User: The target is the SS18 N-terminal domain-containing protein from Percomorphaceae.

Target sequence: MSVAFPSARPRTKGEVTPQSIQKMLDENHHLIQCIMDYQSKGKTAECTQYQQILHRNLVYLATIADSNQNMQSPPSHPSPTHTS

Starting nanobody: QVQLQESGGGLVQAGGSLRLSCAASGRTFSTQAMGWFRQAPGKEREFVAAILFVLDTTKYVDSVKGRFTISRDNSKNTVYLEMNSLKPEDTAVYYCGAGLIATIRLDRRDLYDYWGQGTQVTVSS

Structure prediction before any mutation:
């Protein structure tokens, strides 16, 4: 049995799944289409609002990527359970 | 991980008011939106209202516009639903949802990643 940790510290075990990332990417794609449509219609204020929404999603994705890098090449990573 | 706790449900007479609260805890992932859905007996869970935290954009289903107001507490990750002029048709279990995706499509149930257990609202005539 490994050490009993009283520490509730490790939150690095993210709940991010391939499905949740795919939904986020699909939503970003939709936002980009909306932005392009508003740009073509000259609706600058709506375009700016949607860009702010898209930016928030991109910040979140970058946070996920940084967390994975900070957990970084964990040697235990590779193996076993990624059968689809 | 995000956990959601609803409160404020209950029994009220038609025309009355209730205020629902949904407190989010856990900060592993940034929450971008929170919303309310409801499920009446024999019906599918339907969208009621939601707020996107960037820009504080709100959306309502047409049947509650003018009667319900969604708001949030900036410091506590708590979202409120003020329900006024309640009708028997509003009787349902109200569920709070939280999504990690910023979106204008706030009424899409599949974009909410975490759910509370629900709070019963009963409006008697």
């Amino acid at each position: 049995m490994s050490v009993a940790f009283p520490s509730a510290r490790p939150r690095t075990k993210g709940e991010v799944t391939p499905q949740s990332i795919q939904k986020m990417l699909d939503e970003n794609h939709h936002l980009i289409q909306c932005i392009m449509d508003y740009q073509s219609k000259g609706k600058t204020a709506e375009c700016t609002q949607y860009q702010q929404i898209l930016h928030r999603n991109l910040v979140y994705l970058a946070t996920i990527a940084d967390s994975n890098q900070n957990m970084q090449s964990p040697p235990s990573h590779p193996s076993p359970t990624h059968t689809s | 991980q995000v956990q959601l706790q609803e409160s404020g449900g209950g029994l009220v007479q038609a025309g009355g008011s209730l205020r629902l609260s949904c407190a989010a805890s856990g900060r592993t992932f940034s929450t971008q939106a929170m919303g309310w859905f409801r499920q009446a007996p024999g019906k599918e869970r339907e969208f009621v209202a939601a707020i996107l935290f960037v820009l504080d954009t709100t959306k309502y289903v047409d049947s509650v516009k003018g009667r319900f107001t969604i708001s949030r507490d900036n410091s506590k990750n708590t979202v409120y639903l003020e329900m006024n002029s309640l009708k028997p048709e509003d009787t349902a279990v109200y569920y709070c949802g939280a999504g990690l995706i910023a979106t204008i499509r706030l009424d899409r149930r599949d974009l909410y990643d975490y759910w509370g257990q629900g709070t019963q609202v009963t409006v008697s005539s």

The structures and binding outcomes discussed here are all computed, with no affinity measurements behind them.

What does the binder swap F29->Y in CDR1 do, numbering sequentially along each chain?

Model: The predicted effect is neutral. Neither phenylalanine nor tyrosine keeps a lasting hold on the target, so the added hydroxyl seems to have nothing to work with. The starting design remains the incumbent, the best so far.

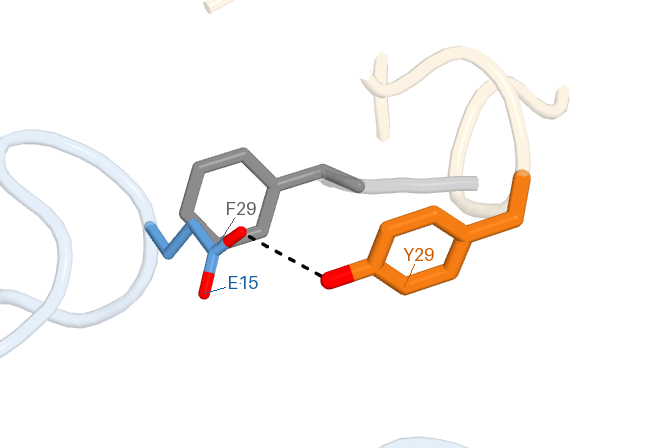
F29->Y near target E15, with the old binder overlaid on the new pose, the old side chain gray, the new one orange and target residues blue. Throughout, dashed lines are the polar contacts of just the one model drawn; the text goes by what most predictions agree on, which may be fewer bonds.

User: And a larger ring there, F29->W?

Model: Expected affinity stays about the same. Tryptophan just grazes the target's R56, and elsewhere binder L111 comes against target K23. Such glancing contact apparently adds little, and F29 stays.

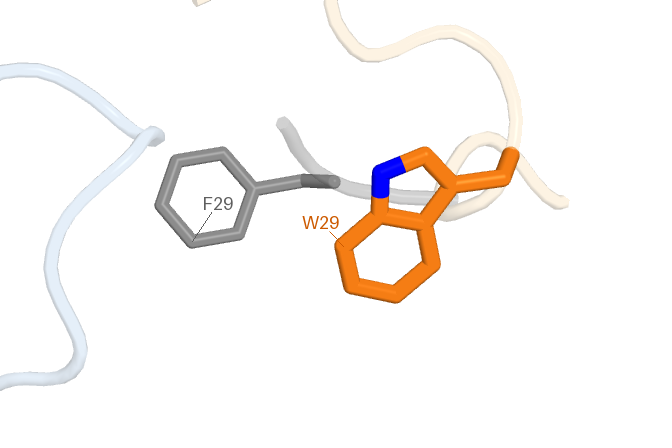
F29->W, with the old binder overlaid on the new pose and no target residue near enough to draw.

User: What about Q32->L, also in CDR1?

Model: This swap is expected to reduce affinity. Q32 lies against target R56, whereas the leucine design cannot be placed on the target with confidence. A polar amide is plausibly a better neighbor for arginine's charged tip than a branched hydrocarbon. Q32 is retained.

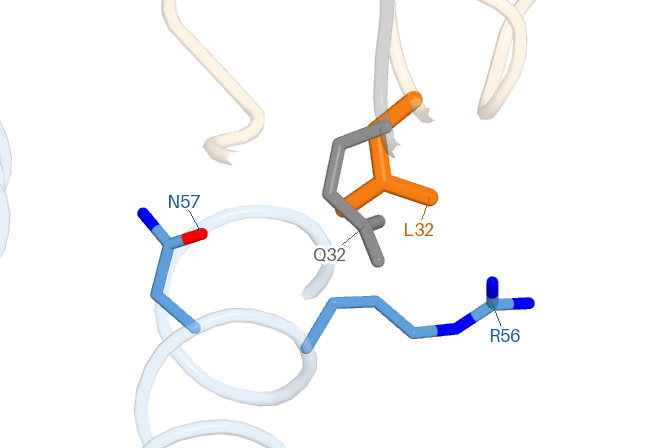
Q32->L beside target R56 and N57.

User: How does R105->K in CDR3 fare?

Model: It is predicted to make no real difference. Like arginine, lysine forms a salt bridge with target E27 and rests against H30, so either long, positive side chain seems to serve. Binder S30 and V54 also pick up contacts with target Y60 and R56, respectively, but the incumbent keeps its place.

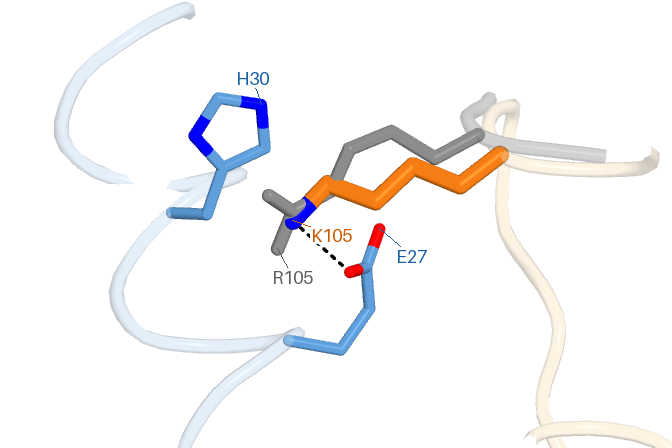
R105->K with target E27 and H30.

User: What happens with L52->Y in CDR2?

Model: The predicted effect is negative. L52 makes a hydrophobic contact with target I53, and with tyrosine there the binding arrangement becomes uncertain. The long, rigid ring may not fit the space that leucine occupies, so the swap is dropped.

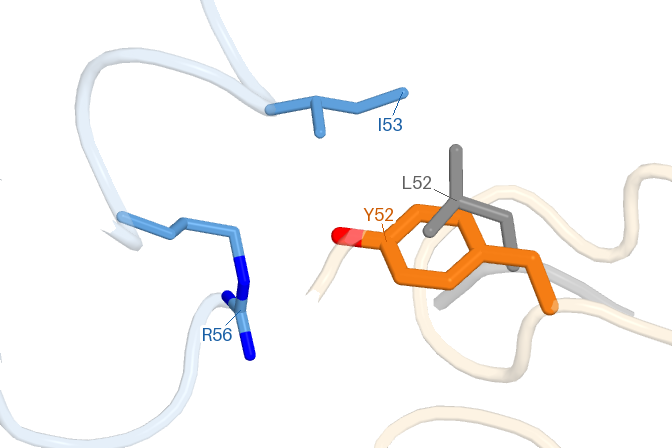
L52->Y next to target I53 and R56.

User: And I101->V in CDR3?

Model: Little change in affinity is expected. Valine is one carbon smaller, yet it meets the same target residues as isoleucine: K23, M24 and E27. Both branched side chains appear to suit the methionine and the hydrocarbon stems of its charged neighbors. A new salt bridge from binder D113 to target K23 brings no net advantage, and I101 stays.

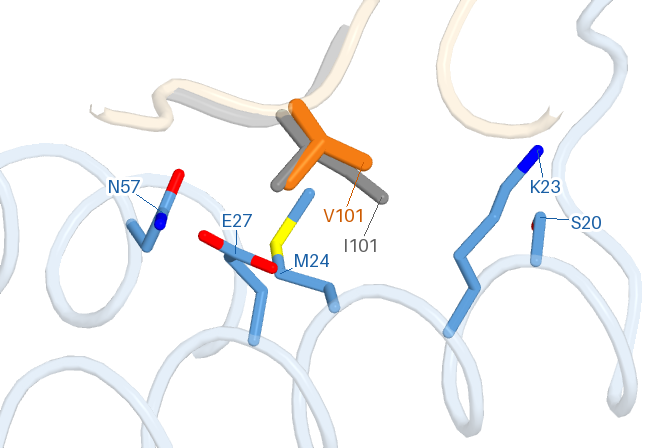
I101->V among target S20, K23, M24, E27 and N57.

User: What does T28->I do in CDR1?

Model: Predicted affinity holds roughly level. Neither residue engages the target consistently, which probably explains why trading a hydroxyl for more hydrocarbon matters so little. Binder L111 gains a contact with target E27, but the incumbent is unchanged.

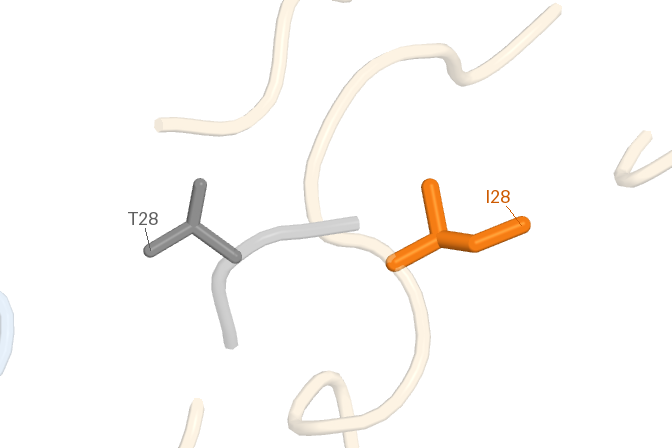
T28->I, with the old binder overlaid on the new pose and no target residue close enough to show.

User: How about L100->M in CDR3?

Model: For this design the predicted effect is neutral. Leucine only brushes target Y60, and methionine instead skims E15 and M24. The flexible chain seems to exchange one marginal contact for others without settling firmly, and it is not adopted.

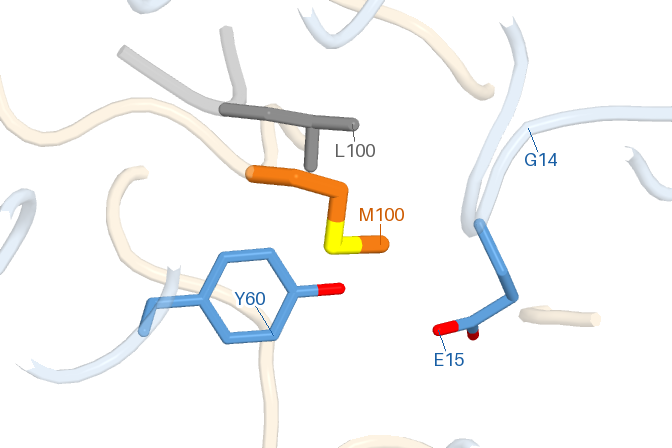
L100->M near target G14, E15 and Y60.

User: What is the outcome of R105->L?

Model: Affinity is expected to fall. Arginine pairs with target E27 and leans on H30, while the leucine design yields no dependable model of the complex. Since lysine is tolerated here, the likely problem is the loss of a positive charge that can reach E27. R105 is kept.

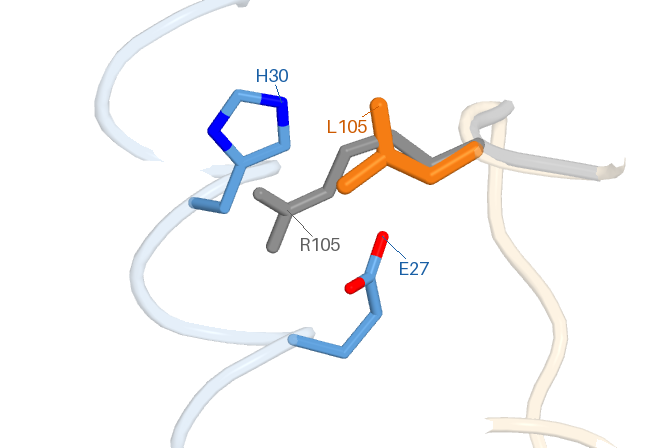
R105->L with target E27 and H30, the variant overlaid on the earlier design's pose.

User: And L100->I?

Model: The predicted effect is positive. Where leucine scarcely reaches target Y60, isoleucine sits properly against it. The two have the same atoms, so shape is the likely explanation: branching nearer the backbone may present hydrocarbon to the tyrosine in a way that neither leucine nor methionine manages. This design becomes the incumbent.

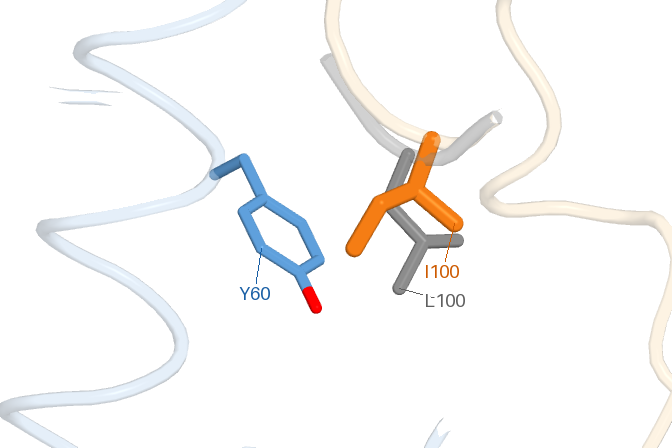
L100->I beside target Y60.

User: With I100 in place, what does A102->G do in CDR3?

Model: It is expected to reduce affinity. Alanine touches target R56 and makes a backbone hydrogen bond to N57. Glycine preserves that bond but gives up the R56 contact, suggesting that even one methyl group fills useful space. Glycine may also loosen the loop. A102 stays.

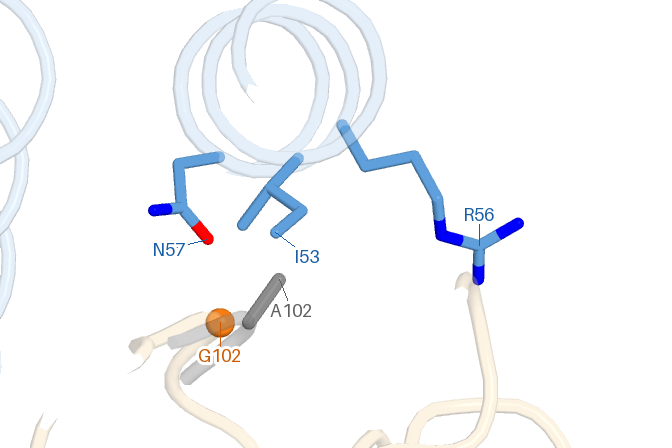
A102->G with target I53, R56 and N57.

User: And a bigger side chain there, A102->T?

Model: The predicted effect is strongly negative. Alanine's fit against target R56 and its bond to N57 give way to a complex that cannot be modelled reliably. With the backbone so near the target helix, threonine's branch probably has no room. Glycine looks too small and threonine too large, so alanine remains.

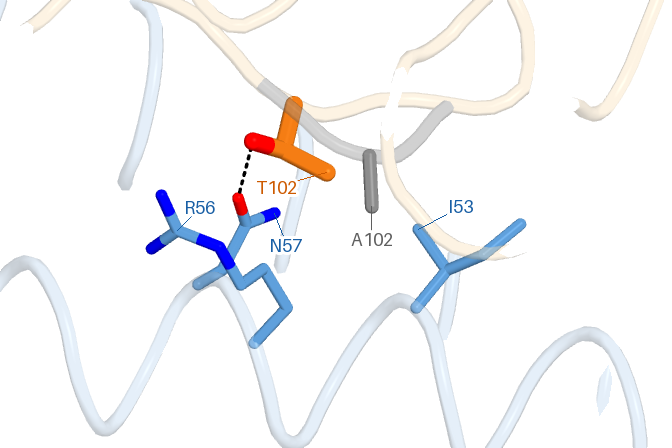
A102->T with target I53, R56 and N57.

User: What about L55->T in CDR2?

Model: No appreciable shift in affinity is predicted. Leucine lies against target Q49, while threonine contacts I53 instead, and the backbone of binder S30 gains a hydrogen bond to target R56. This spot seems able to take a smaller, more polar residue, but the incumbent retains L55.

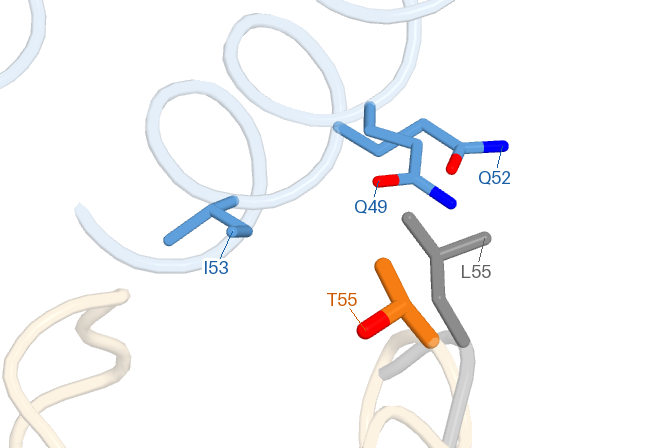
L55->T near target Q49, Q52 and I53.

User: How does Q32->L fare now that the binder carries I100?

Model: Here it is expected to reduce affinity sharply. In this incumbent, Q32 both touches target R56 and hydrogen-bonds to it, and the leucine design again has no trustworthy placement. Leucine's side chain cannot form that bond, which may contribute to the larger penalty. Glutamine stays.

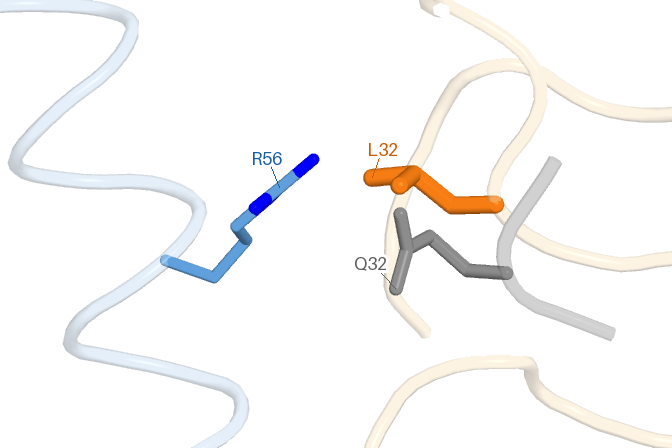
Q32->L beside target R56.

User: What does L111->I in CDR3 do?

Model: This swap is expected to enhance affinity. L111 rests against target E27 in the incumbent, yet isoleucine has no persistent contact with the target. Elsewhere, binder I100 gains a contact with target M24, and binder I104 loses one with target H30. These changes do not clearly explain the gain, though a subtle reshaping of the loop is possible. The new incumbent carries I100 and I111.

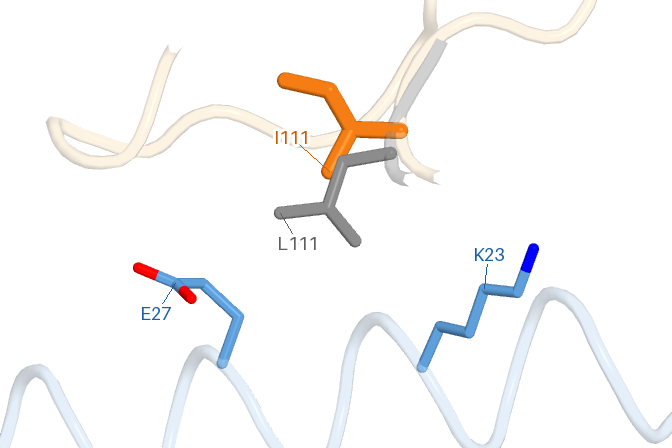
L111->I near target K23 and E27.

User: And Q32->Y on that background?

Model: A large negative effect is predicted. Glutamine sits against target R56, but with tyrosine it is unclear how the binder would dock. Aromatic rings can pair well with arginine, so the difficulty may be size or geometry. Neither leucine nor tyrosine substitutes for the slender, polar Q32, which is kept.

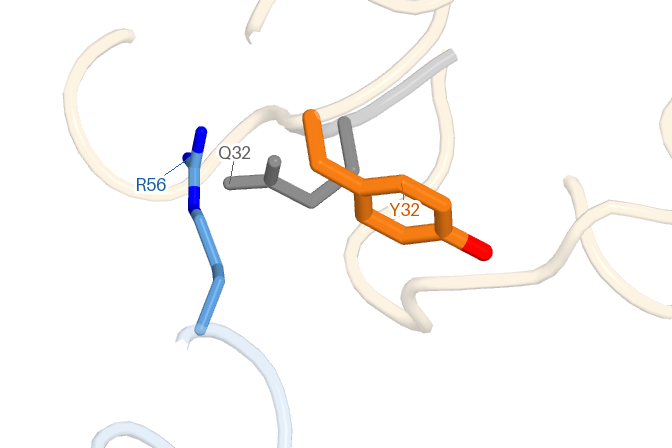
Q32->Y beside target R56.

User: What happens with I104->P in CDR3?

Model: Its predicted effect is positive. Isoleucine contacts target Y50, whereas proline nestles among L31, Y50 and I53. Binder R105 also gains a hydrogen bond to target H30. The compact ring appears to suit this hydrophobic patch, and its restricted backbone may help hold the loop in a binding shape. P104 joins I100 and I111 in the incumbent.

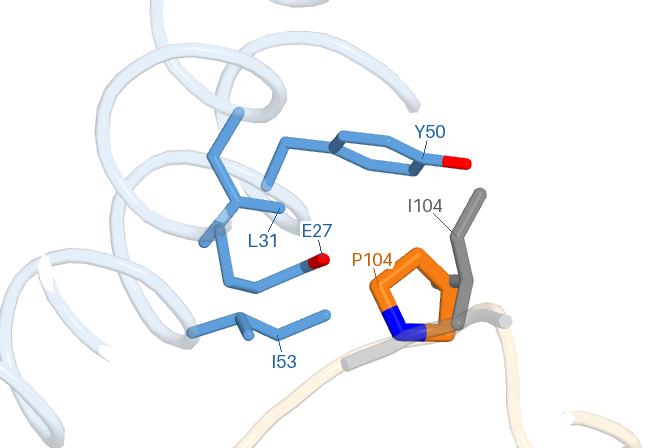
I104->P among target E27, L31, Y50 and I53.

User: How does L52->Y do alongside P104?

Model: Expected affinity drops steeply. Leucine still lies against target I53, and the tyrosine design once more lacks a credible docked arrangement. The changes in CDR3 evidently do not make the ring acceptable, and crowding remains a plausible reason. L52 stays.

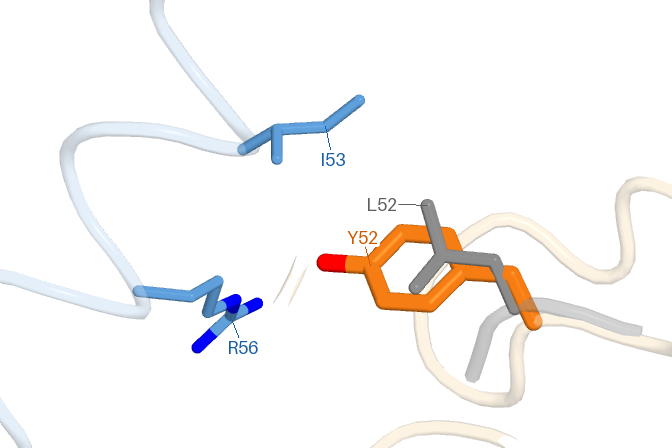
L52->Y with target I53 and R56.

User: And a smaller residue there, L52->V?

Model: The predicted effect is negative. Valine loses leucine's contact with target I53, probably because it is too short, and a new contact between binder L55 and target Q52 does not compensate. Taken with tyrosine, this suggests a need for a medium-sized hydrophobic side chain. The incumbent stands.

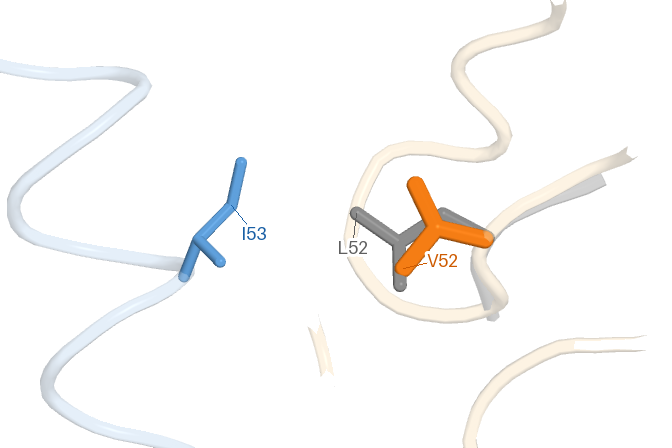
L52->V beside target I53.

User: Which design is best overall?

Model: It is the one combining L100->I, L111->I and I104->P, all in CDR3. It is expected to enhance affinity greatly over the starting nanobody, and its interface is modelled with confidence.

Its sequence: QVQLQESGGGLVQAGGSLRLSCAASGRTFSTQAMGWFRQAPGKEREFVAAILFVLDTTKYVDSVKGRFTISRDNSKNTVYLEMNSLKPEDTAVYYCGAGIIATPRLDRRDIYDYWGQGTQVTVSS

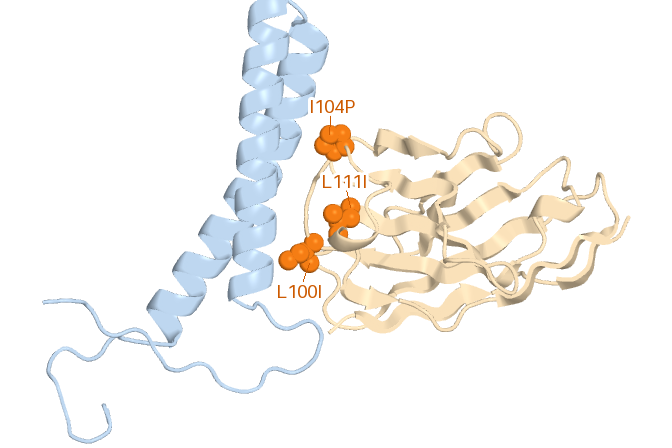
The whole final complex, with the target pale blue, the binder pale orange and side chains that differ from the start shown as orange spheres.

User: What does this target want from a binder?

Model: The predictions favor a CDR3 that fits closely against the target's helices. That means branched hydrophobic residues at binder positions 100 and 101: isoleucine at 100 against target M24 and Y60, and isoleucine or valine at 101 against K23, M24 and E27. Alanine is preferred at 102, touching target R56 while its backbone bonds to N57, and proline at 104, against L31, Y50 and I53. Isoleucine is favored at 111, apparently indirectly.

Target E27 is the polar focus. In the best design it takes a hydrogen bond from binder T103 and salt bridges from R105 and R108, and position 105 appears to need a positive residue, arginine or lysine. Binder D110 and Y114 add hydrogen bonds to target K23 and G14, respectively, although no swap probes T103, R108, D110 or Y114.

Outside CDR3, the predictions favor glutamine at binder position 32 beside target R56 and leucine at 52 against target I53, supported by V54 and L55. Binder positions 28, 29 and 55 tolerate the swaps tried, without benefit. The changes to avoid for predicted affinity are leucine or tyrosine at 32, tyrosine or valine at 52, glycine or threonine at 102, and trading the charge at 105 for leucine.